User: What is the target, and where does the antibody sit on it?

Target: MLRLLSDENFNGDIVRGLFLRQPDLDLLRVQDVGLRKVDDQEILDWATSNGRILLTHDRATMPDFAYERLSQGQQMSGLFVINDRMPVRQVIDELLLLIDCSEQDEWKGIVLYLPL

Starting antibody Fv: VH: EVQLVQSGAEVKKPGSSVKVSCKASGYTFTNYAIHWVRQAPGQGLEWIGEIFPKIDYTKYNQKFKDRATLTVDKSTSTAYMELSSLRSEDTAVYYCAREEYDYYHDAFLVWGQGTLVTVSS VL: DIQMTQSPSSVSASVGDRVTITCKASQSISNYLAWYQQKPGKSPKLLIYKTSTLASGVPSRFSDSGSGTDFTLTISSLQPEDFATYFCQQADDFPWTFGGGTKVEIK

Predicted complex (target, then binder):
Amino acid sequence: MLRLLSDENFNGDIVRGLFLRQPDLDLLRVQDVGLRKVDDQEILDWATSNGRILLTHDRATMPDFAYERLSQGQQMSGLFVINDRMPVRQVIDELLLLIDCSEQDEWKGIVLYLPL
Amino acid sequence: EVQLVQSGAEVKKPGSSVKVSCKASGYTFTNYAIHWVRQAPGQGLEWIGEIFPKIDYTKYNQKFKDRATLTVDKSTSTAYMELSSLRSEDTAVYYCAREEYDYYHDAFLVWGQGTLVTVSS
Amino acid sequence: DIQMTQSPSSVSASVGDRVTITCKASQSISNYLAWYQQKPGKSPKLLIYKTSTLASGVPSRFSDSGSGTDFTLTISSLQPEDFATYFCQQADDFPWTFGGGTKVEIK
């Protein structure tokens, strides 16, 4: 079971679908933890400090912030970048596969792109 | 036994609002989405929207977005549908239904008994 | 919105007849289709979901076929309790939409 954080603009249809399939899923949303309208670097910092993999649709800037942290010797707990044109049912499938078939520590320092 | 029990029939005037309740029992209320569907007399079924209590998620059919409000009371396991600015064409039976979960093949196994809302002068 | 076009709108049939109802989607819905039966004054009853999966307690005379855009519900030998209205429903994309219904009436 992975520990996840979704950013503010992450598709709510995906979050709904994940919880309907796994009610005990350990997923927080940035809006639930008081991080509304916080910049991307601060979200990454919070995710790492709380040992959570960040889910985002932001392929333009969020990966660059993650790689910048790594280049500076800073920790990063994992980043999953989900294509916003990807069908919602496919995203749910691939995320549930990752949740069921991988361990949290595998994703330290990793930027993963979906579709797989 | 999973059950959805709705409030009784209502007669309303045009321009008013109605709030229909749907009390759930026999399952963990916050783990399932409740959908609202209506059926005008002699007509087909029309999806109004859904609410998923676990994350306070709502989704509305665009047709109803400005007039429909879906809420829940988690402490009583009750879902509510409010429809405002009622018109005669809103005369229908309103159903709540629980989404049956399967990753890819969602459907409605459990339905409320329906609530007739009649809008007339 | 995905339009679900159901035909015929009604059919007159006798006990023992084979009844076929079609449902066409305005775009591919893969196999995310359900069929419901509704009797007057009652809530819809789920017959089939995930295309071809019978709901619990539904007789084997009910079947469906299709994928993509074209789907068919078949009642192989109509029984007295099968006189009702039948609806298809897609669950591929929001808003979830229903066919207009097919009323199966006694001839």

Reply: The target is a bacterial DUF5615 domain-containing protein. The site is mostly helical, taking in G12, D13, V15, R16, F19, L20, R21, R89 and D93, plus loop residue P23 and strand residue R29. Structures and binding effects here are all computed predictions, not measurements.

HC and LC mark the antibody's heavy and light chains, and unprefixed residues belong to the target. Numbering runs sequentially along each chain. Each candidate is compared with the reference, the best design so far.

User: What does HC Y103G do?

Reply: It is predicted to stabilize the complex and becomes the reference. This CDR-H3 tyrosine has no steady target contact, while glycine just grazes R21. Less bulk or a more flexible backbone may help the loop settle.

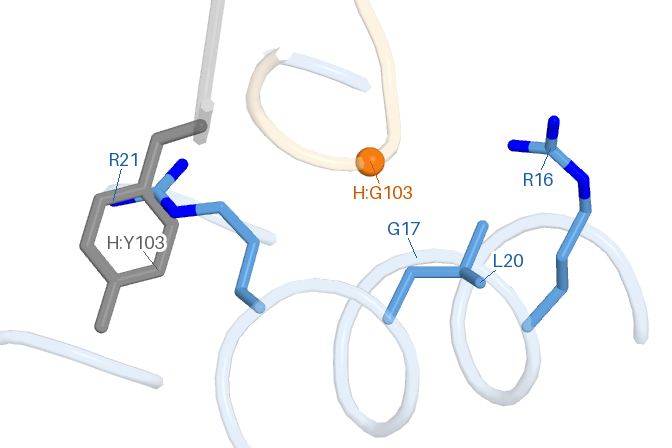
HC Y103G near R16, G17, L20 and R21, with the old binder overlaid on the new pose, the old side chain gray, the new residue orange and target residues blue. Only one of the repeated predictions is pictured each time, with dashes for its possible hydrogen bonds; the text goes by what most predictions agree on, which may be fewer bonds.

User: And HC I55Q?

Reply: Strong destabilization is predicted. The CDR-H2 isoleucine rests against V15, R16, F19 and R29, and its backbone hydrogen-bonds to R29. With glutamine, the antibody cannot be placed reliably. This largely nonpolar patch probably suits a compact hydrophobic side chain.

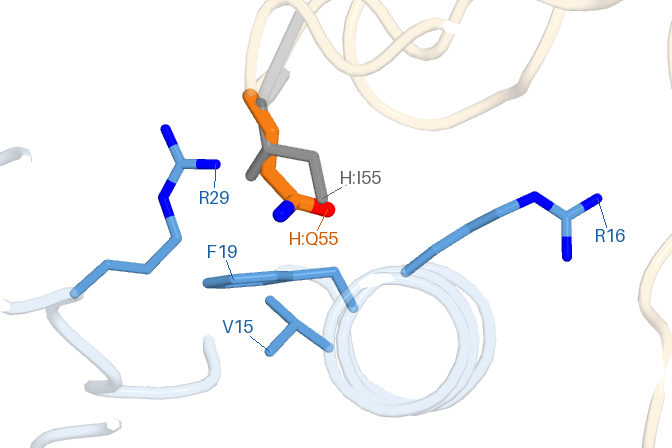
HC I55Q with V15, R16, F19 and R29.

User: How does HC Y101D fare?

Reply: The change is predicted to stabilize the complex and is carried forward. Neither residue at this CDR-H3 position holds a steady target contact, and the HC E99 salt bridge to R16 disappears, so the contacts do not explain the gain.

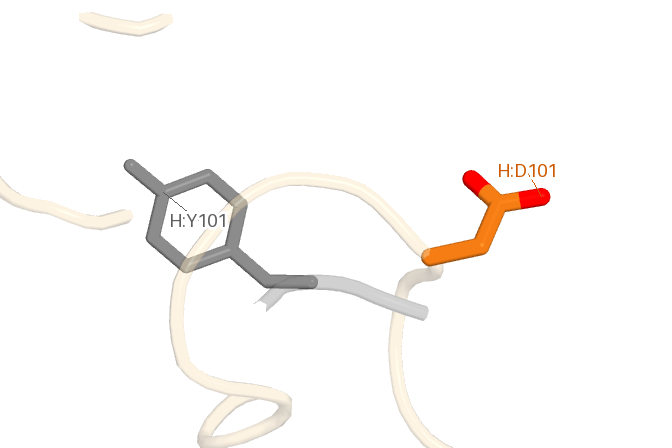
HC Y101D, with no target residue close enough to draw.

User: What about HC E99M + HC H105E?

Reply: Together they are predicted to destabilize the complex greatly. In CDR-H3, methionine loses HC E99's faint touch on L20. Glutamate replaces a histidine with no steady contact, lies against R16 and L20, and forms a salt bridge with R16. The loss comes despite that bridge and cannot be assigned to either change alone.

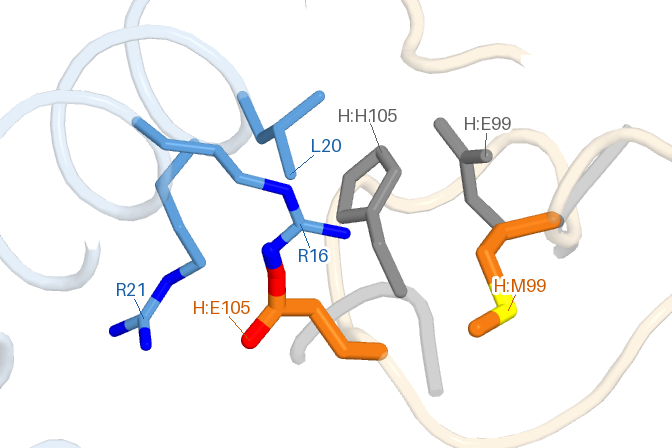
HC E99M + HC H105E with R16, L20 and R21.

User: What happens with HC D106R?

Reply: It is predicted to destabilize the complex. The CDR-H3 aspartate forms a salt bridge with R89, whereas arginine puts positive charge near R16. Trading attraction for repulsion probably outweighs the return of the bridge between HC E99 and R16.

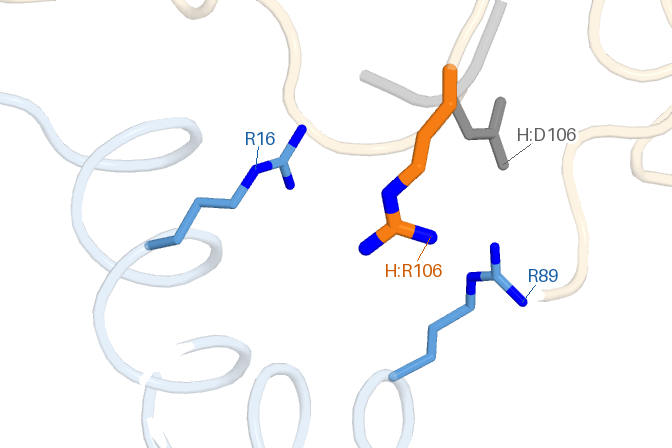
HC D106R with R16 and R89.

User: And LC S52N + LC F94W?

Reply: This candidate is predicted to stabilize the complex, so both changes join the reference. LC position 52, in CDR-L2, has no steady contact before or after. In CDR-L3, phenylalanine lies against R16, and the larger tryptophan reaches D13 too. That broader coverage is a plausible cause, though the pair does not separate the effects.

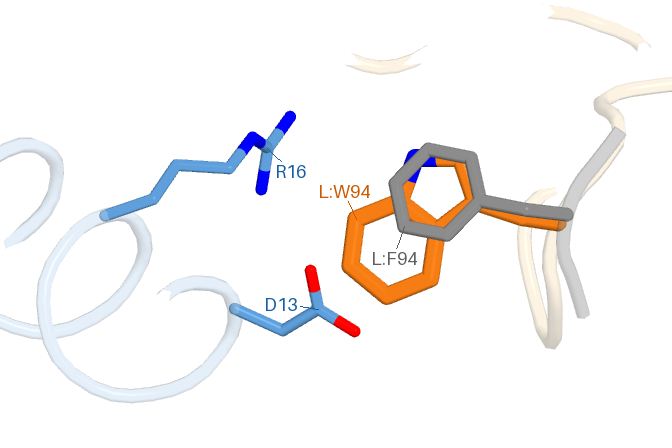
LC F94W with D13 and R16.

User: What does HC G103Y do?

Reply: Restoring tyrosine is predicted to destabilize the complex. It presses against R21, which glycine only brushes, so more contact is not necessarily better. The loop may simply favor glycine's small size or flexibility.

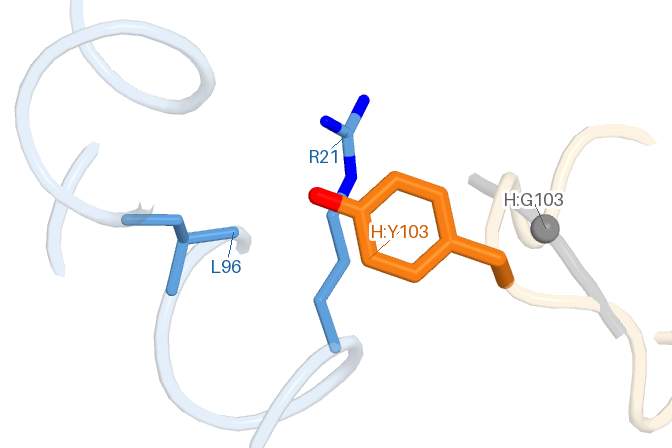
HC G103Y with R21 and L96.

User: How about HC F52I + HC E99Y?

Reply: The prediction is a large destabilization. Isoleucine keeps the CDR-H2 phenylalanine's contacts with R16, F19 and L20, while HC position 99 grazes R16 instead of L20. HC D101 gains a salt bridge to R16, but HC K54 loses its hydrogen bond to the P23 backbone, and HC I55 no longer lies against R16 or R29. The pair seems to unseat CDR-H2.

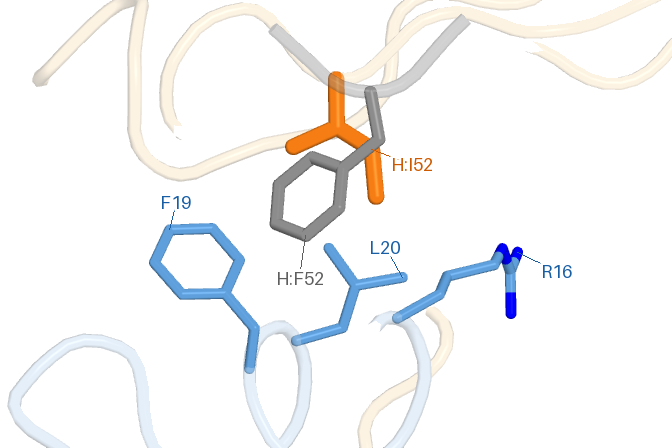
HC F52I with R16, F19 and L20.

User: And LC Y32E?

Reply: It is predicted to destabilize the complex. Like the CDR-L1 tyrosine, glutamate sits against R89, and it adds a salt bridge. Since R89 already pairs with HC D106, another acid may be worth less than an aromatic ring beside the arginine.

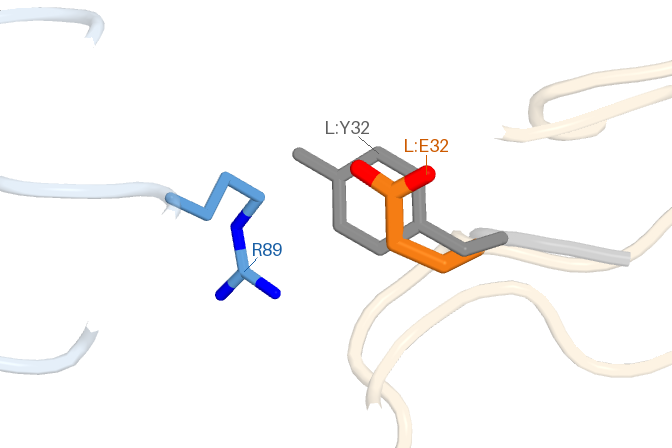
LC Y32E with R89.

User: What comes of LC W94H?

Reply: Histidine is predicted to destabilize the complex sharply. Tryptophan covers D13 and R16, while histidine makes no steady contact, probably because its smaller ring cannot span that surface.

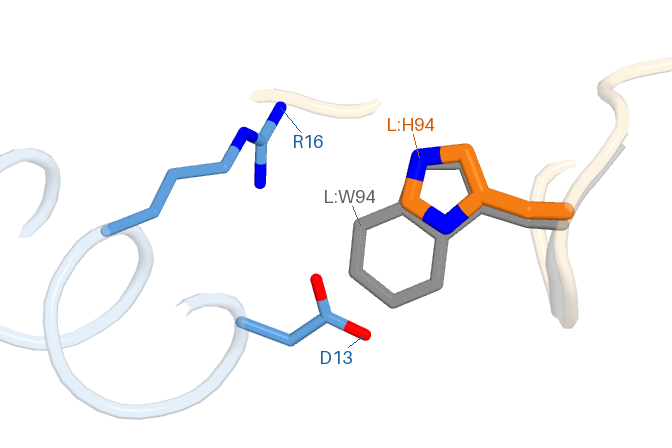
LC W94H with D13 and R16.

User: And LC W94N?

Reply: A large destabilization is predicted here too. Asparagine only skims D13 and gives up R16. HC I55 also loses contact with R16 and F19, and HC H105 with L20. Although HC E99 bridges to R16 and HC Y104 meets R89, the losses suggest that tryptophan helps position the wider interface.

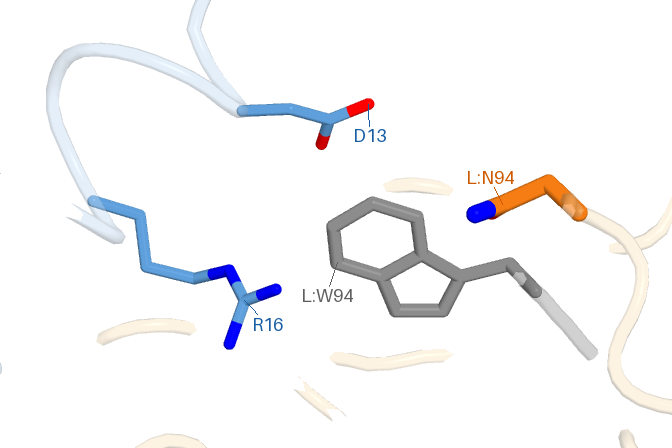
LC W94N with D13 and R16.

User: How does HC I55F fare?

Reply: It is predicted to destabilize the complex severely. Isoleucine's fit among V15, R16, F19 and R29 gives way to an uncertain binding arrangement. Taken with the glutamine result, this suggests that shape matters and hydrophobicity alone is insufficient.

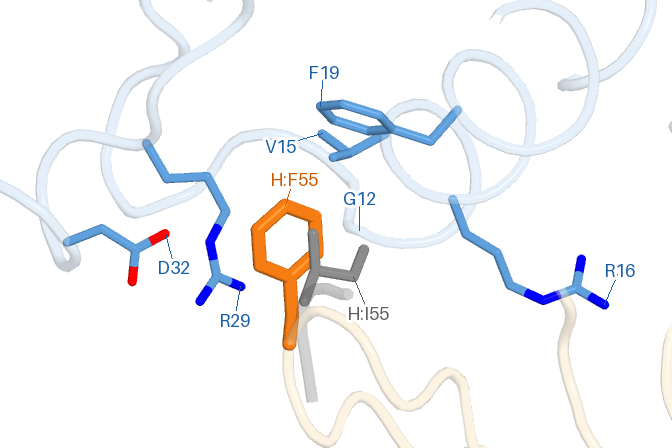
HC I55F with G12, V15, R16, F19, R29 and D32.

User: What about HC F52M + HC G103T?

Reply: The pair is predicted to destabilize the complex. Methionine retains L20 but loses the ring's contacts with R16 and F19. Threonine, like glycine, hardly reaches R21. Lost aromatic packing, a stiffer loop or both could be responsible.

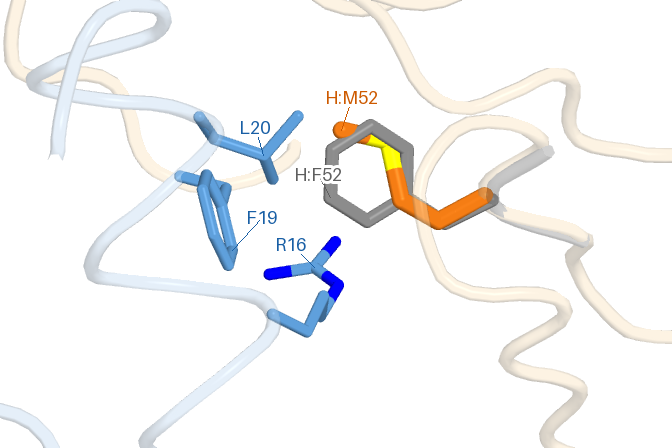
HC F52M with R16, F19 and L20.

User: What does HC H105D do?

Reply: Destabilization is predicted. In the current reference, this histidine nestles against L20 and R21 and hydrogen-bonds to the L20 backbone. Aspartate instead contacts R16 and forms a salt bridge, apparently a poor trade when HC E50 already pairs with that arginine.

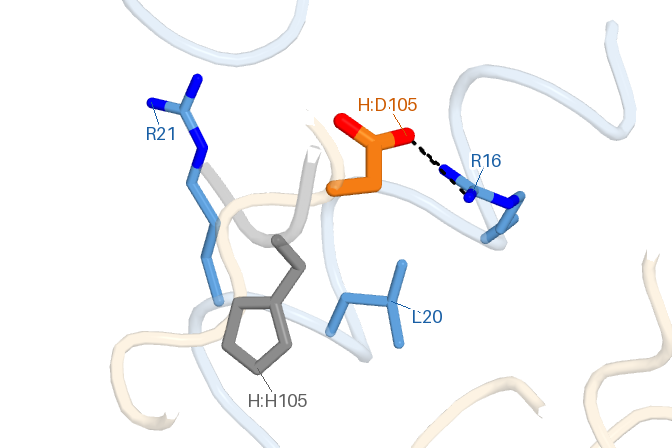
HC H105D with R16, L20 and R21.

User: And HC E50W + HC Y57T?

Reply: These CDR-H2 changes are predicted to destabilize the complex greatly. They remove the glutamate that bridges to R16 and the tyrosine that covers G12, D13 and R16 while hydrogen-bonding to D13. The candidate's placement is too uncertain to show new contacts, and either change could be to blame.

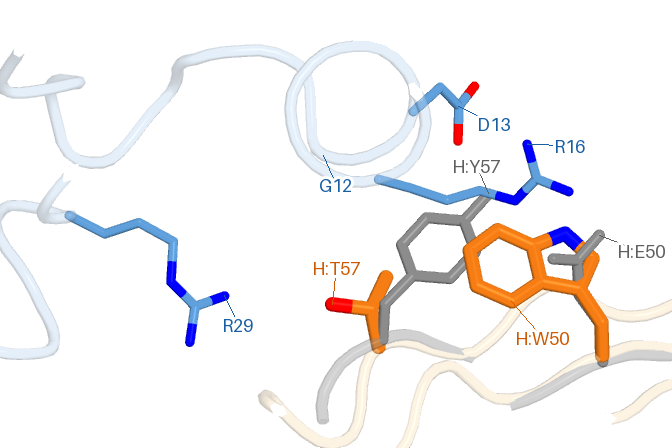
HC E50W + HC Y57T overlaid on the reference pose, with G12, D13, R16 and R29.

User: What happens with HC N31S + LC W94F?

Reply: Strong destabilization is predicted. In the reference, the CDR-H1 asparagine touches P23 and the tryptophan covers D13 and R16, but the candidate has no dependable pose. Earlier designs do dock with LC F94, so that reversal may not be the whole explanation.

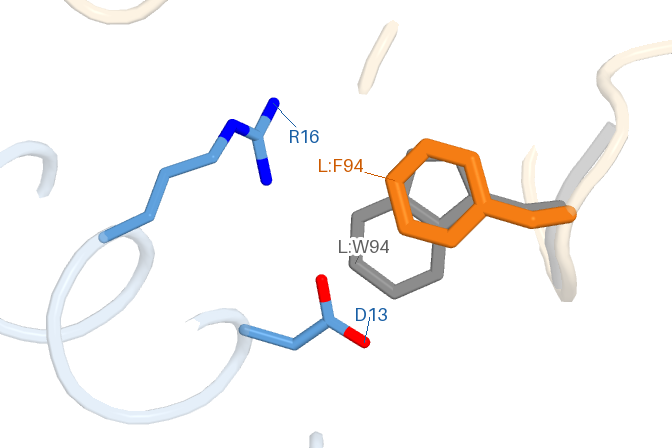
LC W94F with D13 and R16.

User: Which design comes out best?

Reply: The one carrying HC Y101D + HC Y103G + LC S52N + LC F94W. It is predicted to form a far more stable complex than the starting antibody, with a confidently modelled interface.

Its sequences: VH: EVQLVQSGAEVKKPGSSVKVSCKASGYTFTNYAIHWVRQAPGQGLEWIGEIFPKIDYTKYNQKFKDRATLTVDKSTSTAYMELSSLRSEDTAVYYCAREEDDGYHDAFLVWGQGTLVTVSS VL: DIQMTQSPSSVSASVGDRVTITCKASQSISNYLAWYQQKPGKSPKLLIYKTNTLASGVPSRFSDSGSGTDFTLTISSLQPEDFATYFCQQADDWPWTFGGGTKVEIK

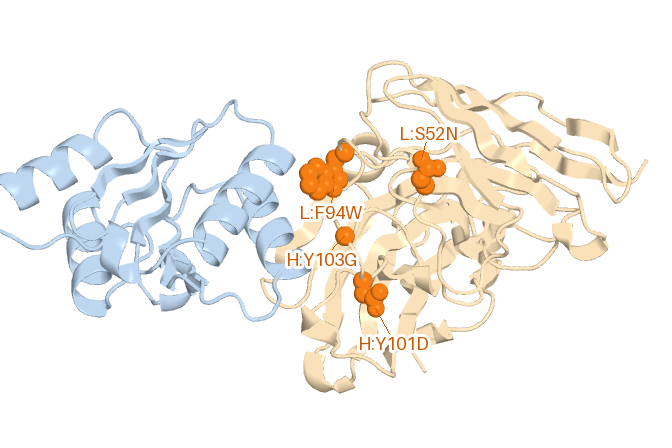
The whole final complex, with the target pale blue, the antibody pale orange and side chains that differ from the start as orange spheres.

User: What does this target want from a binder?

Reply: The predictions favor close packing around D13, R16, F19 and L20. CDR-H2 supplies much of it, through a compact, branched isoleucine at HC 55 and aromatic rings at HC 52 and HC 57, though those rings are changed only in pairs of changes. A broad tryptophan is favored at LC 94, and histidine at HC 105 against L20 and R21. Nearby, glycine suits HC 103, and aspartate does better than tyrosine at HC 101.

The modelled charge pairs are HC E50 with R16, HC K59 with D13, and HC D106 with R89, which also rests against the ring of LC Y32. The predictions argue against shrinking LC 94, putting glutamine or a ring at HC 55, placing positive charge at HC 106, or giving up LC Y32 or HC H105 for an extra salt bridge.